The target is a homing endonuclease LAGLIDADG domain-containing protein.

Target sequence: MLFVKLEPGYILGFVEGEGTFNLVRYPEGRIRPQFLVFNTNREILESIKETLKVNAPIFEVSRVEDLIKRTKNTYRLQVRSKEDLVKVVRFFEKRRPIVKRDDYKIFKDCFDNWITKR

Starting antibody Fv, numbered sequentially along each chain: VH: EVQLVESGGGLVQPGGSLRLSCAASGFSVSDYWIHWVRQAPGKGLEWVASIYAGSGVTYYADSVKGRFTISADTSKNTAYLQMNSLRAEDTAVYYCARNGDDEFLMDFAYWGQGTLVTVSS VL: DIQMTQSPSSLSASVGDRVTITCRASQSIGSFLAWYQQKPGKAPKLLIYSASSLQSGVPSRFSGSRSGTDFTLTISSLQPEDFATYYCQQTVNMPKLTFGQGTKVEIK

Predicted complex (target, then binder):
Amino acid sequence: MLFVKLEPGYILGFVEGEGTFNLVRYPEGRIRPQFLVFNTNREILESIKETLKVNAPIFEVSRVEDLIKRTKNTYRLQVRSKEDLVKVVRFFEKRRPIVKRDDYKIFKDCFDNWITKR
Amino acid sequence: EVQLVESGGGLVQPGGSLRLSCAASGFSVSDYWIHWVRQAPGKGLEWVASIYAGSGVTYYADSVKGRFTISADTSKNTAYLQMNSLRAEDTAVYYCARNGDDEFLMDFAYWGQGTLVTVSS
Amino acid sequence: DIQMTQSPSSLSASVGDRVTITCRASQSIGSFLAWYQQKPGKAPKLLIYSASSLQSGVPSRFSGSRSGTDFTLTISSLQPEDFATYYCQQTVNMPKLTFGQGTKVEIK
């Protein structure tokens, strides 16, 4: 099933509100960049995934507070692979975040260091 | 259809300046990365600089950083390479290139014919 | 920086030969590699993008493959118009795009 291809400006605006650029520390000491998008609507995350051409997983996230309040679960698109993050960088280098500018810079610097190191 | 035409090459003394132009047709320069790649006589290809005019993002090779400036004028659909403090090792044919239609790839699908820059006393 | 090591630097071959050219990346670049052909006095021409995808209008005798960080351009049956210099390029790191040093294919 094909999901709707989203306009680039829509994705940028969505990510400014619902997205995260940050770093992950692995137990062995490696630090890697990641890109996350959260939403209660799985279908919008699938459309973002399709538009960015990433293969990243979408996880269902259940919190005790959500279960107690009987609210919908949140979904998380989680982008961590080098090949997928190249595509994330390609998208946002053409459309730089304003709200998340500093987070994106830290993410991008980590990505550049990872992609250029042995 | 898609065309890139370089101009502005010539003979210049060391320490001099030149401005190269890359006139584009068949697409808007604001929608693609434009690259400059040079090739010294008898040598390989060396990437020089890139610009995405839509966001204003630029990148430079270490060998030219601080001396060369890439820019674009979207009203003229033209990219530029301002080359200052030229050195003998900058002697090369300068090509401009555009990436292909898949924005997530950075293959250089279209090239101009090149313009020769000679830096000699 | 990502170094692209091409081999051989030159080779001699006859029309009809199977020709292989290799390019090794100094680190993982996924499938973000392009191959170009350049004839004397002409601009480079894109042959292969994304390691193995054939550019429109390029003859099917050209193919690309990847094994880890080793990339291969193959010409299954060399034609007279294929005598040229071939370059690989990593397309993963925008701030420092790099080409291999080139492989010249000459007539034997």
């Amino acid at each position: 099933m094909l999901f709707v291809k989203l306009e680039p400006g829509y994705i940028l605006g969505f990510v400014e509100g619902e997205g995260t650029f940050n770093l992950v520390r692995y137990p062995e000491g490696r630090i890697r960049p990641q890109f996350l998008v959260f939403n209660t609507n799985r279908e919008i995350l699938e459309s973002i995934k399709e538009t960015l051409k990433v293969n990243a997983p979408i996880f269902e996230v259940s919190r005790v507070e959500d279960l107690i309040k009987r609210t919908k679960n949140t979904y998380r698109l989680q982008v961590r692979s080098k090949e997928d993050l190249v595509k994330v960088v390609r998208f946002f280098e053409k459309r730089r975040p304003i709200v998340k500018r500093d987070d994106y810079k830290i993410f991008k610097d980590c990505f550049d260091n990872w992609i250029t190191k042995r | 259809e898609v065309q890139l035409v370089e101009s502005g090459g010539g003979l210049v003394q060391p320490g001099g300046s030149l401005r190269l132009s890359c006139a584009a047709s068949g697409f808007s320069v604001s929608d693609y990365w434009i690259h400059w790649v040079r090739q010294a006589p008898g040598k390989g290809l060396e990437w020089v600089a890139s610009i995405y005019a839509g966001s204003g993002v630029t990148y430079y090779a270490d060998s030219v950083k601080g001396r060369f400036t890439i820019s674009a004028d979207t009203s003229k659909n033209t990219a530029y390479l301002q080359m200052n403090s030229l050195r003998a090792e900058d002697t090369a044919v300068y090509y401009c290139a555009r990436n292909g239609d898949d924005e997530f790839l950075m293959d250089f699908a279209y090239w101009g014919q090149g313009t020769l820059v000679t830096v000699s006393s | 920086d990502i170094q692209m090591t091409q081999s051989p630097s030159s080779l001699s071959a006859s029309v009809g030969d199977r020709v292989t050219i290799t390019c090794r990346a100094s680190q993982s670049i996924g499938s973000f590699l392009a191959w170009y052909q350049q004839k004397p006095g002409k601009a480079p021409k894109l042959l292969i993008y994304s390691a193995s995808s054939l550019q429109s209008g390029v003859p099917s005798r050209f193919s690309g493959s990847r094994s880890g960080t080793d990339f291969t351009l193959t010409i299954s049956s060399l034609q007279p118009e294929d005598f040229a210099t071939y370059y690989c390029q990593q397309t993963v790191n925008m701030p420092k795009l790099t080409f291999g040093q080139g492989t010249k294919v000459e007539i034997k």

All structures and binding effects described here were predicted from computer models of the interface, and none was measured.

The first trial combined VH S55I with VH L105Q and ranked far worse than the starting design. In CDR-H2, VH S55 had hydrogen-bonded to the backbone of target E93 and rested against target K94, while VH L105 in CDR-H3 only grazed target R90. The variant could not be placed reliably on the target. Isoleucine lacks serine's hydroxyl, a plausible liability, but the two substitutions could not be judged separately.

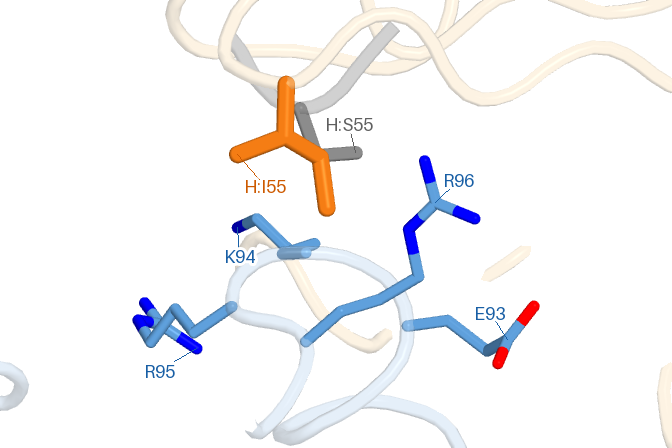
VH S55I is overlaid on the earlier pose near target E93, K94, R95 and R96, with the old side chain gray, the new one orange and the target residues blue. Each close-up shows one of several predicted models, with close polar atoms joined by dashes; some don't hold up in repeat predictions, and the text doesn't count them.

VH D31L with VH Y52H was predicted to impair binding severely. VH position 31, in CDR-H1, only brushed target K94 before and after, and histidine at VH 52 lay against that lysine as tyrosine had. The pose shifted, however, and the hydrogen bonds from VH S55 and VL Q27 to the backbones of target E93 and I115, respectively, disappeared. A smaller ring and the loss of a negative charge near the lysine may have loosened the fit.

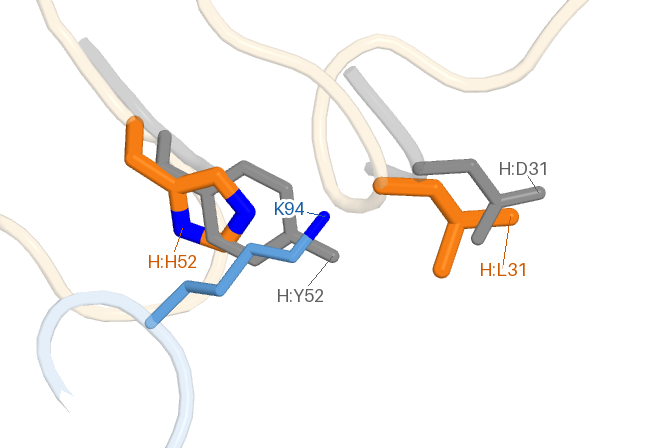
VH Y52H and VH D31L are shown beside target K94.

In CDR-L3, VL N93T and VL P95N together were computed to be favorable, and this variant became the current lead. VL T93 kept the contact with target I115 and added target T116. VL N95 lightly touched target D112 and T116, where proline had skimmed target K108 and D112. The salt bridge from VH E103 to target K94 was lost, as was the bond from VL Q27 to the target I115 backbone, so the contacts did not clearly explain the gain.

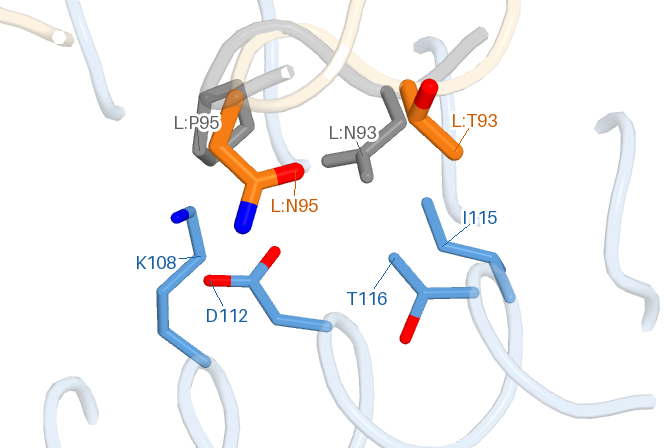
VL N93T and VL P95N are shown with target K108, D112, I115 and T116.

Pairing VH Y59F with VL F32I ranked far below the current lead. VH Y59 had hydrogen-bonded to target E93 and K108, and the ring of VL F32 in CDR-L1 had covered target E83, V86 and K87. No dependable pose emerged. Removing either the tyrosine hydroxyl or the broad aromatic face could have been responsible.

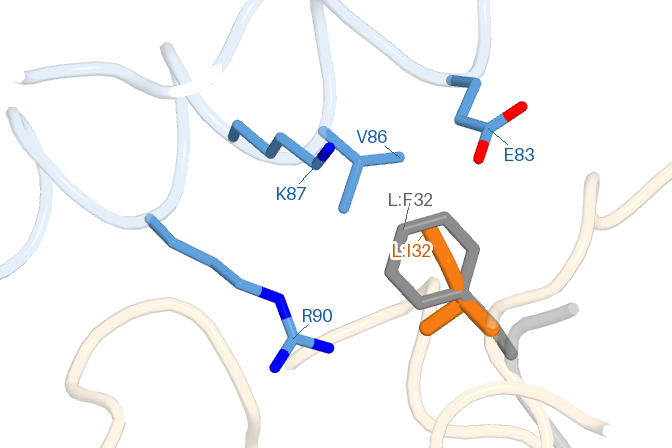
VL F32I is shown near target E83, V86, K87 and R90.

The CDR-H3 substitutions VH D102Y and VH F104Y were predicted to destabilize the complex greatly. VH D102 had formed a salt bridge with target K53. VH F104 had nestled among target L52, K53, K87 and F91, with its backbone hydrogen-bonded to target R90. The variant's placement was too uncertain to read new contacts, but it had given up a complementary charge and added a hydroxyl at a largely nonpolar site.

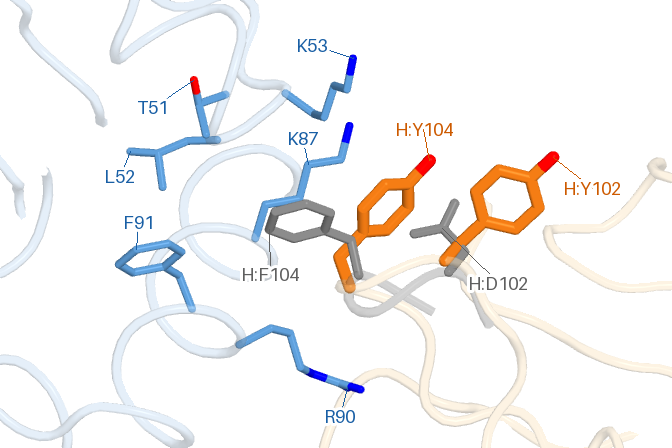
VH F104Y and VH D102Y are shown with target T51, L52, K53, K87, R90 and F91.

VH Y52H, this time with VH V57T, ranked worse. Histidine again stayed against target K94. Threonine at VH 57 exchanged valine's packing on target R96 for a hydrogen bond to the target E93 backbone, and VH E103 regained its salt bridge to target K94. These polar gains did not rescue the variant. Both trials containing the histidine had lost ground, suggesting that tyrosine suited the lysine better, though it was never changed alone.

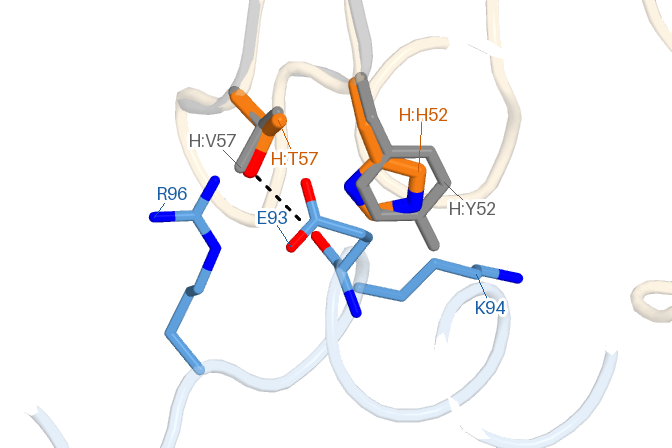
VH V57T and VH Y52H are shown beside target E93, K94 and R96.

The combination of VH S55Y and VL S28Y was computed to be strongly unfavorable. VH S55 had been bonded to the target E93 backbone, whereas VL S28 in CDR-L1 had only marginal contact with target K82. With both serines enlarged to tyrosines, no convincing binding mode was found. Crowding at either site was a possible cause.

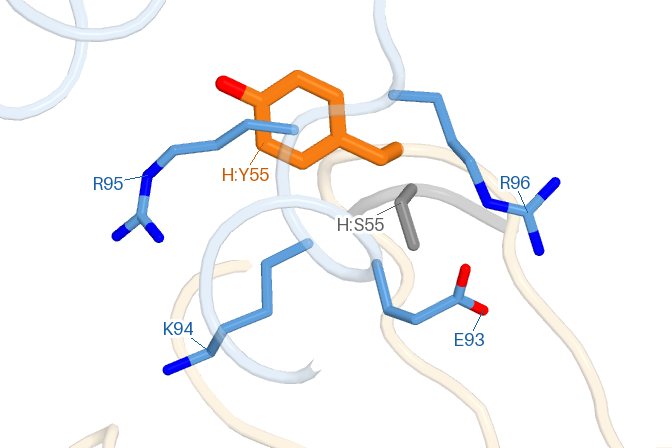
VH S55Y is shown near target E93, K94, R95 and R96.

With VL V92I as its partner, VH S55Y was predicted to impair binding. The tyrosine lay against target R96, abandoning serine's contacts with target E93 and K94. VL I92 retained the backbone bond to target R90 and the packing on target I115, and also reached target K82 and V86. Elsewhere, VH E103 paired with target K94 and VL Q27 bonded to the target K117 backbone, while VL T93 left target T116. Losing the serine's hydrogen bond may have outweighed the additions.

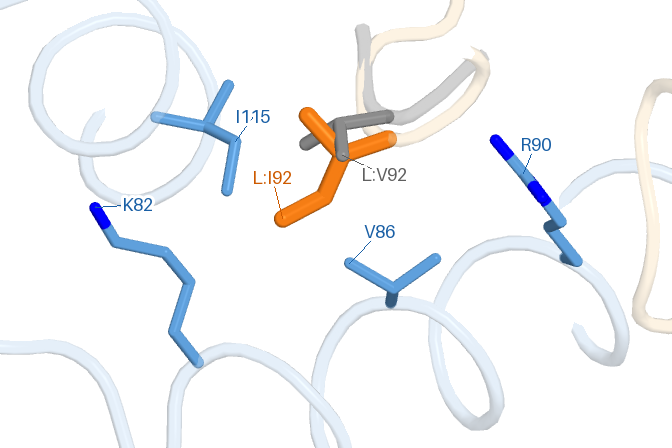
VL V92I is shown among target K82, V86, R90 and I115.

VH S55T with VL N95V left the ranking essentially unchanged, and the current lead was retained. Threonine preserved both the bond to the target E93 backbone and the contact with target K94. VL V95 sat more closely against target D112 and T116, but neighboring VL M94 came away from target R90 and E93. Of the replacements at VH 55, only threonine appeared in a variant that held its ground, consistent with a preference for a small hydroxyl-bearing residue.

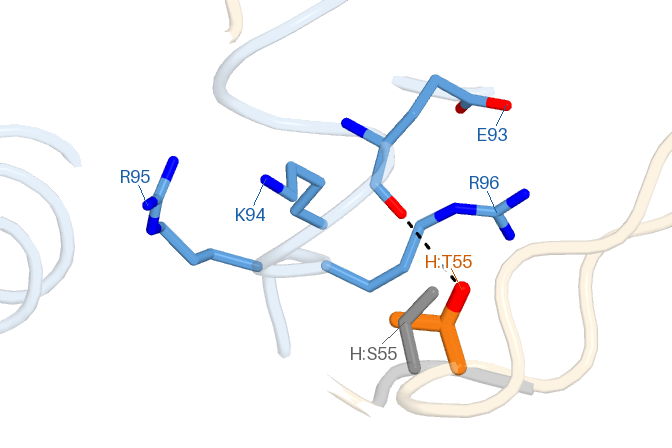
VH S55T is shown beside target E93, K94, R95 and R96.

VH V57S and the reversion VL T93N were together predicted to improve binding, and both were carried forward. Where valine had simply leaned on target R96, VH S57 hydrogen-bonded to it and to the target E93 backbone. VL N93 stayed on target I115 and hydrogen-bonded to target T116. VL N95 also gained a bond to target D112, although VL M94 lost contact with target E93. Short polar side chains appeared to suit both regions, and the advance showed that threonine at VL 93 was dispensable.

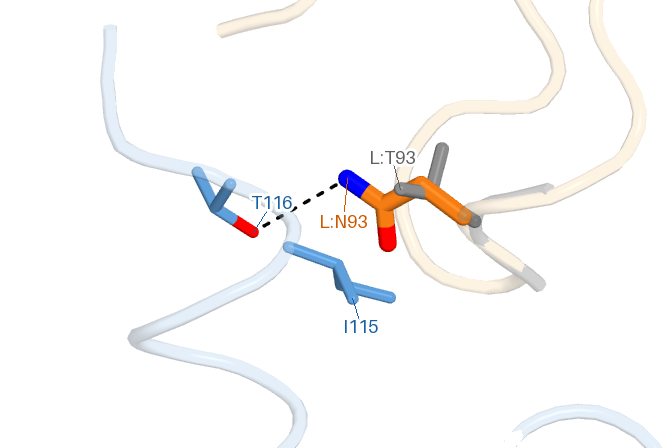
VL T93N is shown with target I115 and T116.

Adding VL G30F and VL V92K was predicted to stabilize the complex, making this the current lead. Glycine had scarcely reached target E83, whereas VL F30 lay against target K82 and E83. VL K92 firmed up valine's by now faint contacts, packing on target I115 and bonding through its backbone to target R90, though it brought a positive charge near target K82. VL S28 lost a backbone bond to target K82, and VL F32 withdrew from target E83 and K87. The new ring's coverage of the helix may have more than compensated.

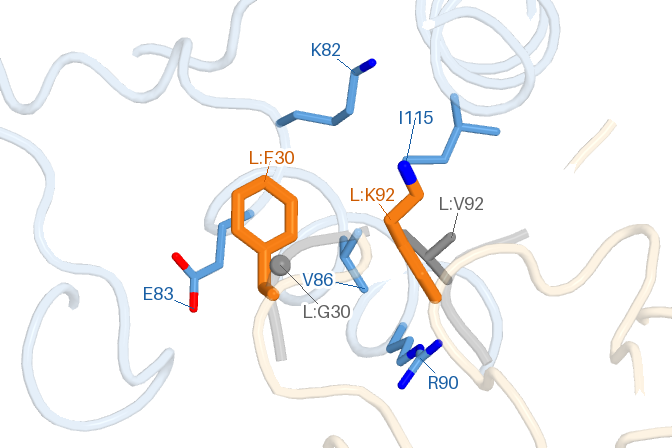
VL V92K and VL G30F are shown with target K82, E83, V86, R90 and I115.

VH F104W with the reversion VL F30G ranked worse. Tryptophan kept all of phenylalanine's contacts and added packing on target R90, but glycine at VL 30 surrendered target K82 and only grazed target E83. VL F32 gained contact with target R90, while VL K92 gained target V86 and lost its backbone bond to target R90. The result fitted a useful role for VL F30, without excluding a cost from the bulkier tryptophan.

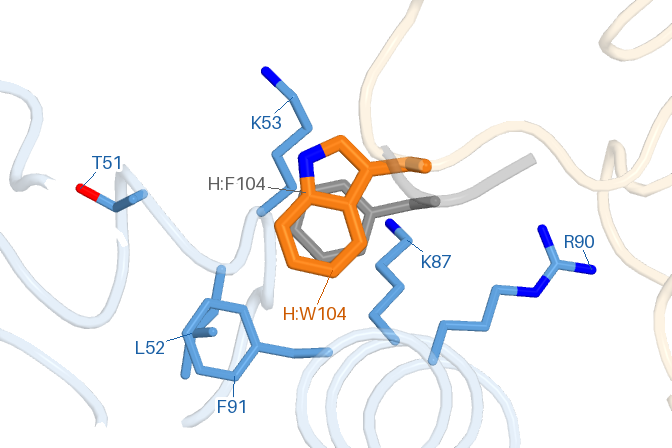
VH F104W is shown among target T51, L52, K53, K87, R90 and F91.

A large predicted loss of binding followed VH F104Y with VL F30L. The tyrosine hydrogen-bonded to the target T51 backbone but no longer packed on target F91, and VL L30 touched target E83 without reaching target K82. VH D102 lost its salt bridge to target K53, although VH E103 gained one to target K94 and VL F32 met target R90. Every variant replacing VH F104 had fared worse, suggesting that phenylalanine fitted best, but each had carried a second substitution.

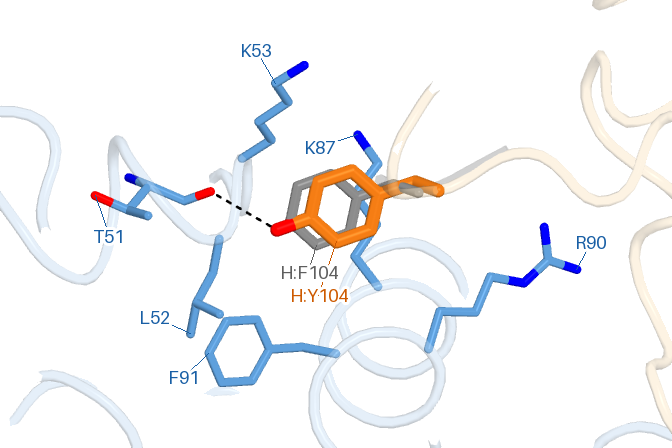
VH F104Y is shown among target T51, L52, K53, K87, R90 and F91.

VH D102E with VL K92A was computed to be about neutral and was not adopted. The longer glutamate made no persistent target contact in place of the salt bridge to target K53. VL A92 removed the like-charge approach to target K82 but only skimmed target V86, R90 and I115. VH F104 lost target F91, while VH E103 paired with target K94 and VL Q27 bonded to the backbones of target I115 and K117. Gains and losses may have canceled, and neither VH D102 nor VL K92 appeared indispensable.

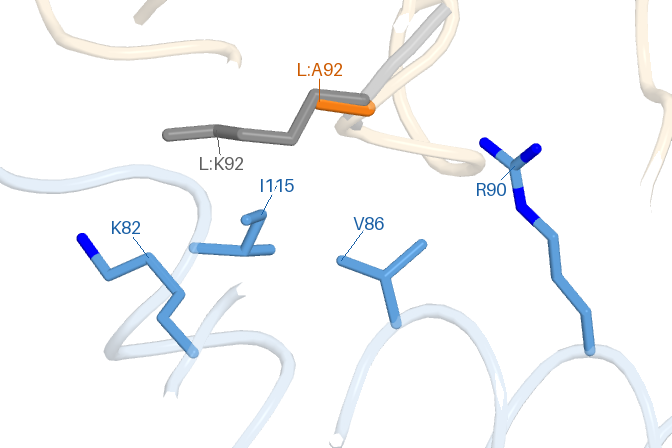
VL K92A is shown with target K82, V86, R90 and I115.

The best design overall carried VH V57S, VL G30F, VL V92K and VL P95N. It ranked far better than the start, and its interface was predicted with confidence.

Final sequence: VH: EVQLVESGGGLVQPGGSLRLSCAASGFSVSDYWIHWVRQAPGKGLEWVASIYAGSGSTYYADSVKGRFTISADTSKNTAYLQMNSLRAEDTAVYYCARNGDDEFLMDFAYWGQGTLVTVSS VL: DIQMTQSPSSLSASVGDRVTITCRASQSIFSFLAWYQQKPGKAPKLLIYSASSLQSGVPSRFSGSRSGTDFTLTISSLQPEDFATYYCQQTKNMNKLTFGQGTKVEIK

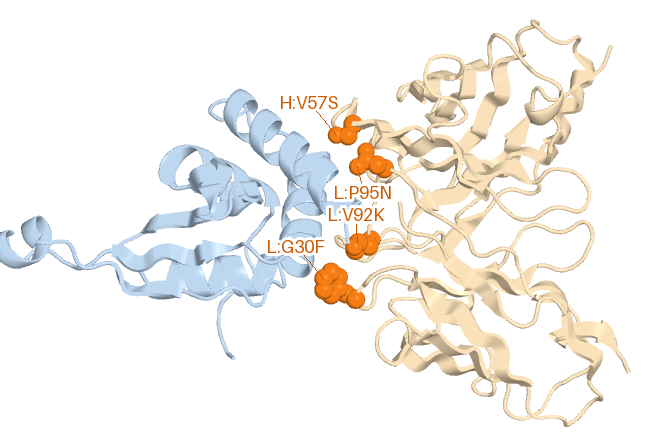
The final complex is shown with the target pale blue, the binder pale orange and side chains that differ from the start as orange spheres.

Although the substitutions were always tested in pairs, the predictions favored a recognizable pattern. Around target E93, K94 and R96, they favored small hydroxyl-bearing residues at VH 55 and 57, with tyrosines at VH 52 and 59, the latter also reaching target K108. The patch formed by target L52, K53, K87 and F91 suited phenylalanine at VH 104, with acidic residues at VH 102 and 103 facing target K53 and R95. Target R90 was held by backbone bonds from VH 104, VL 91 and VL 92, and by methionines at VH 106 and VL 94.

Along target K82, E83 and V86, the predictions favored phenylalanines at VL 30 and 32. Short polar residues at VL 93 and 95 suited target D112, I115 and T116, while VL 92 tolerated varied side chains. They argued against large or purely hydrophobic residues at VH 55, histidine at VH 52, tyrosine or tryptophan at VH 104, and shrinking the CDR-L1 aromatics.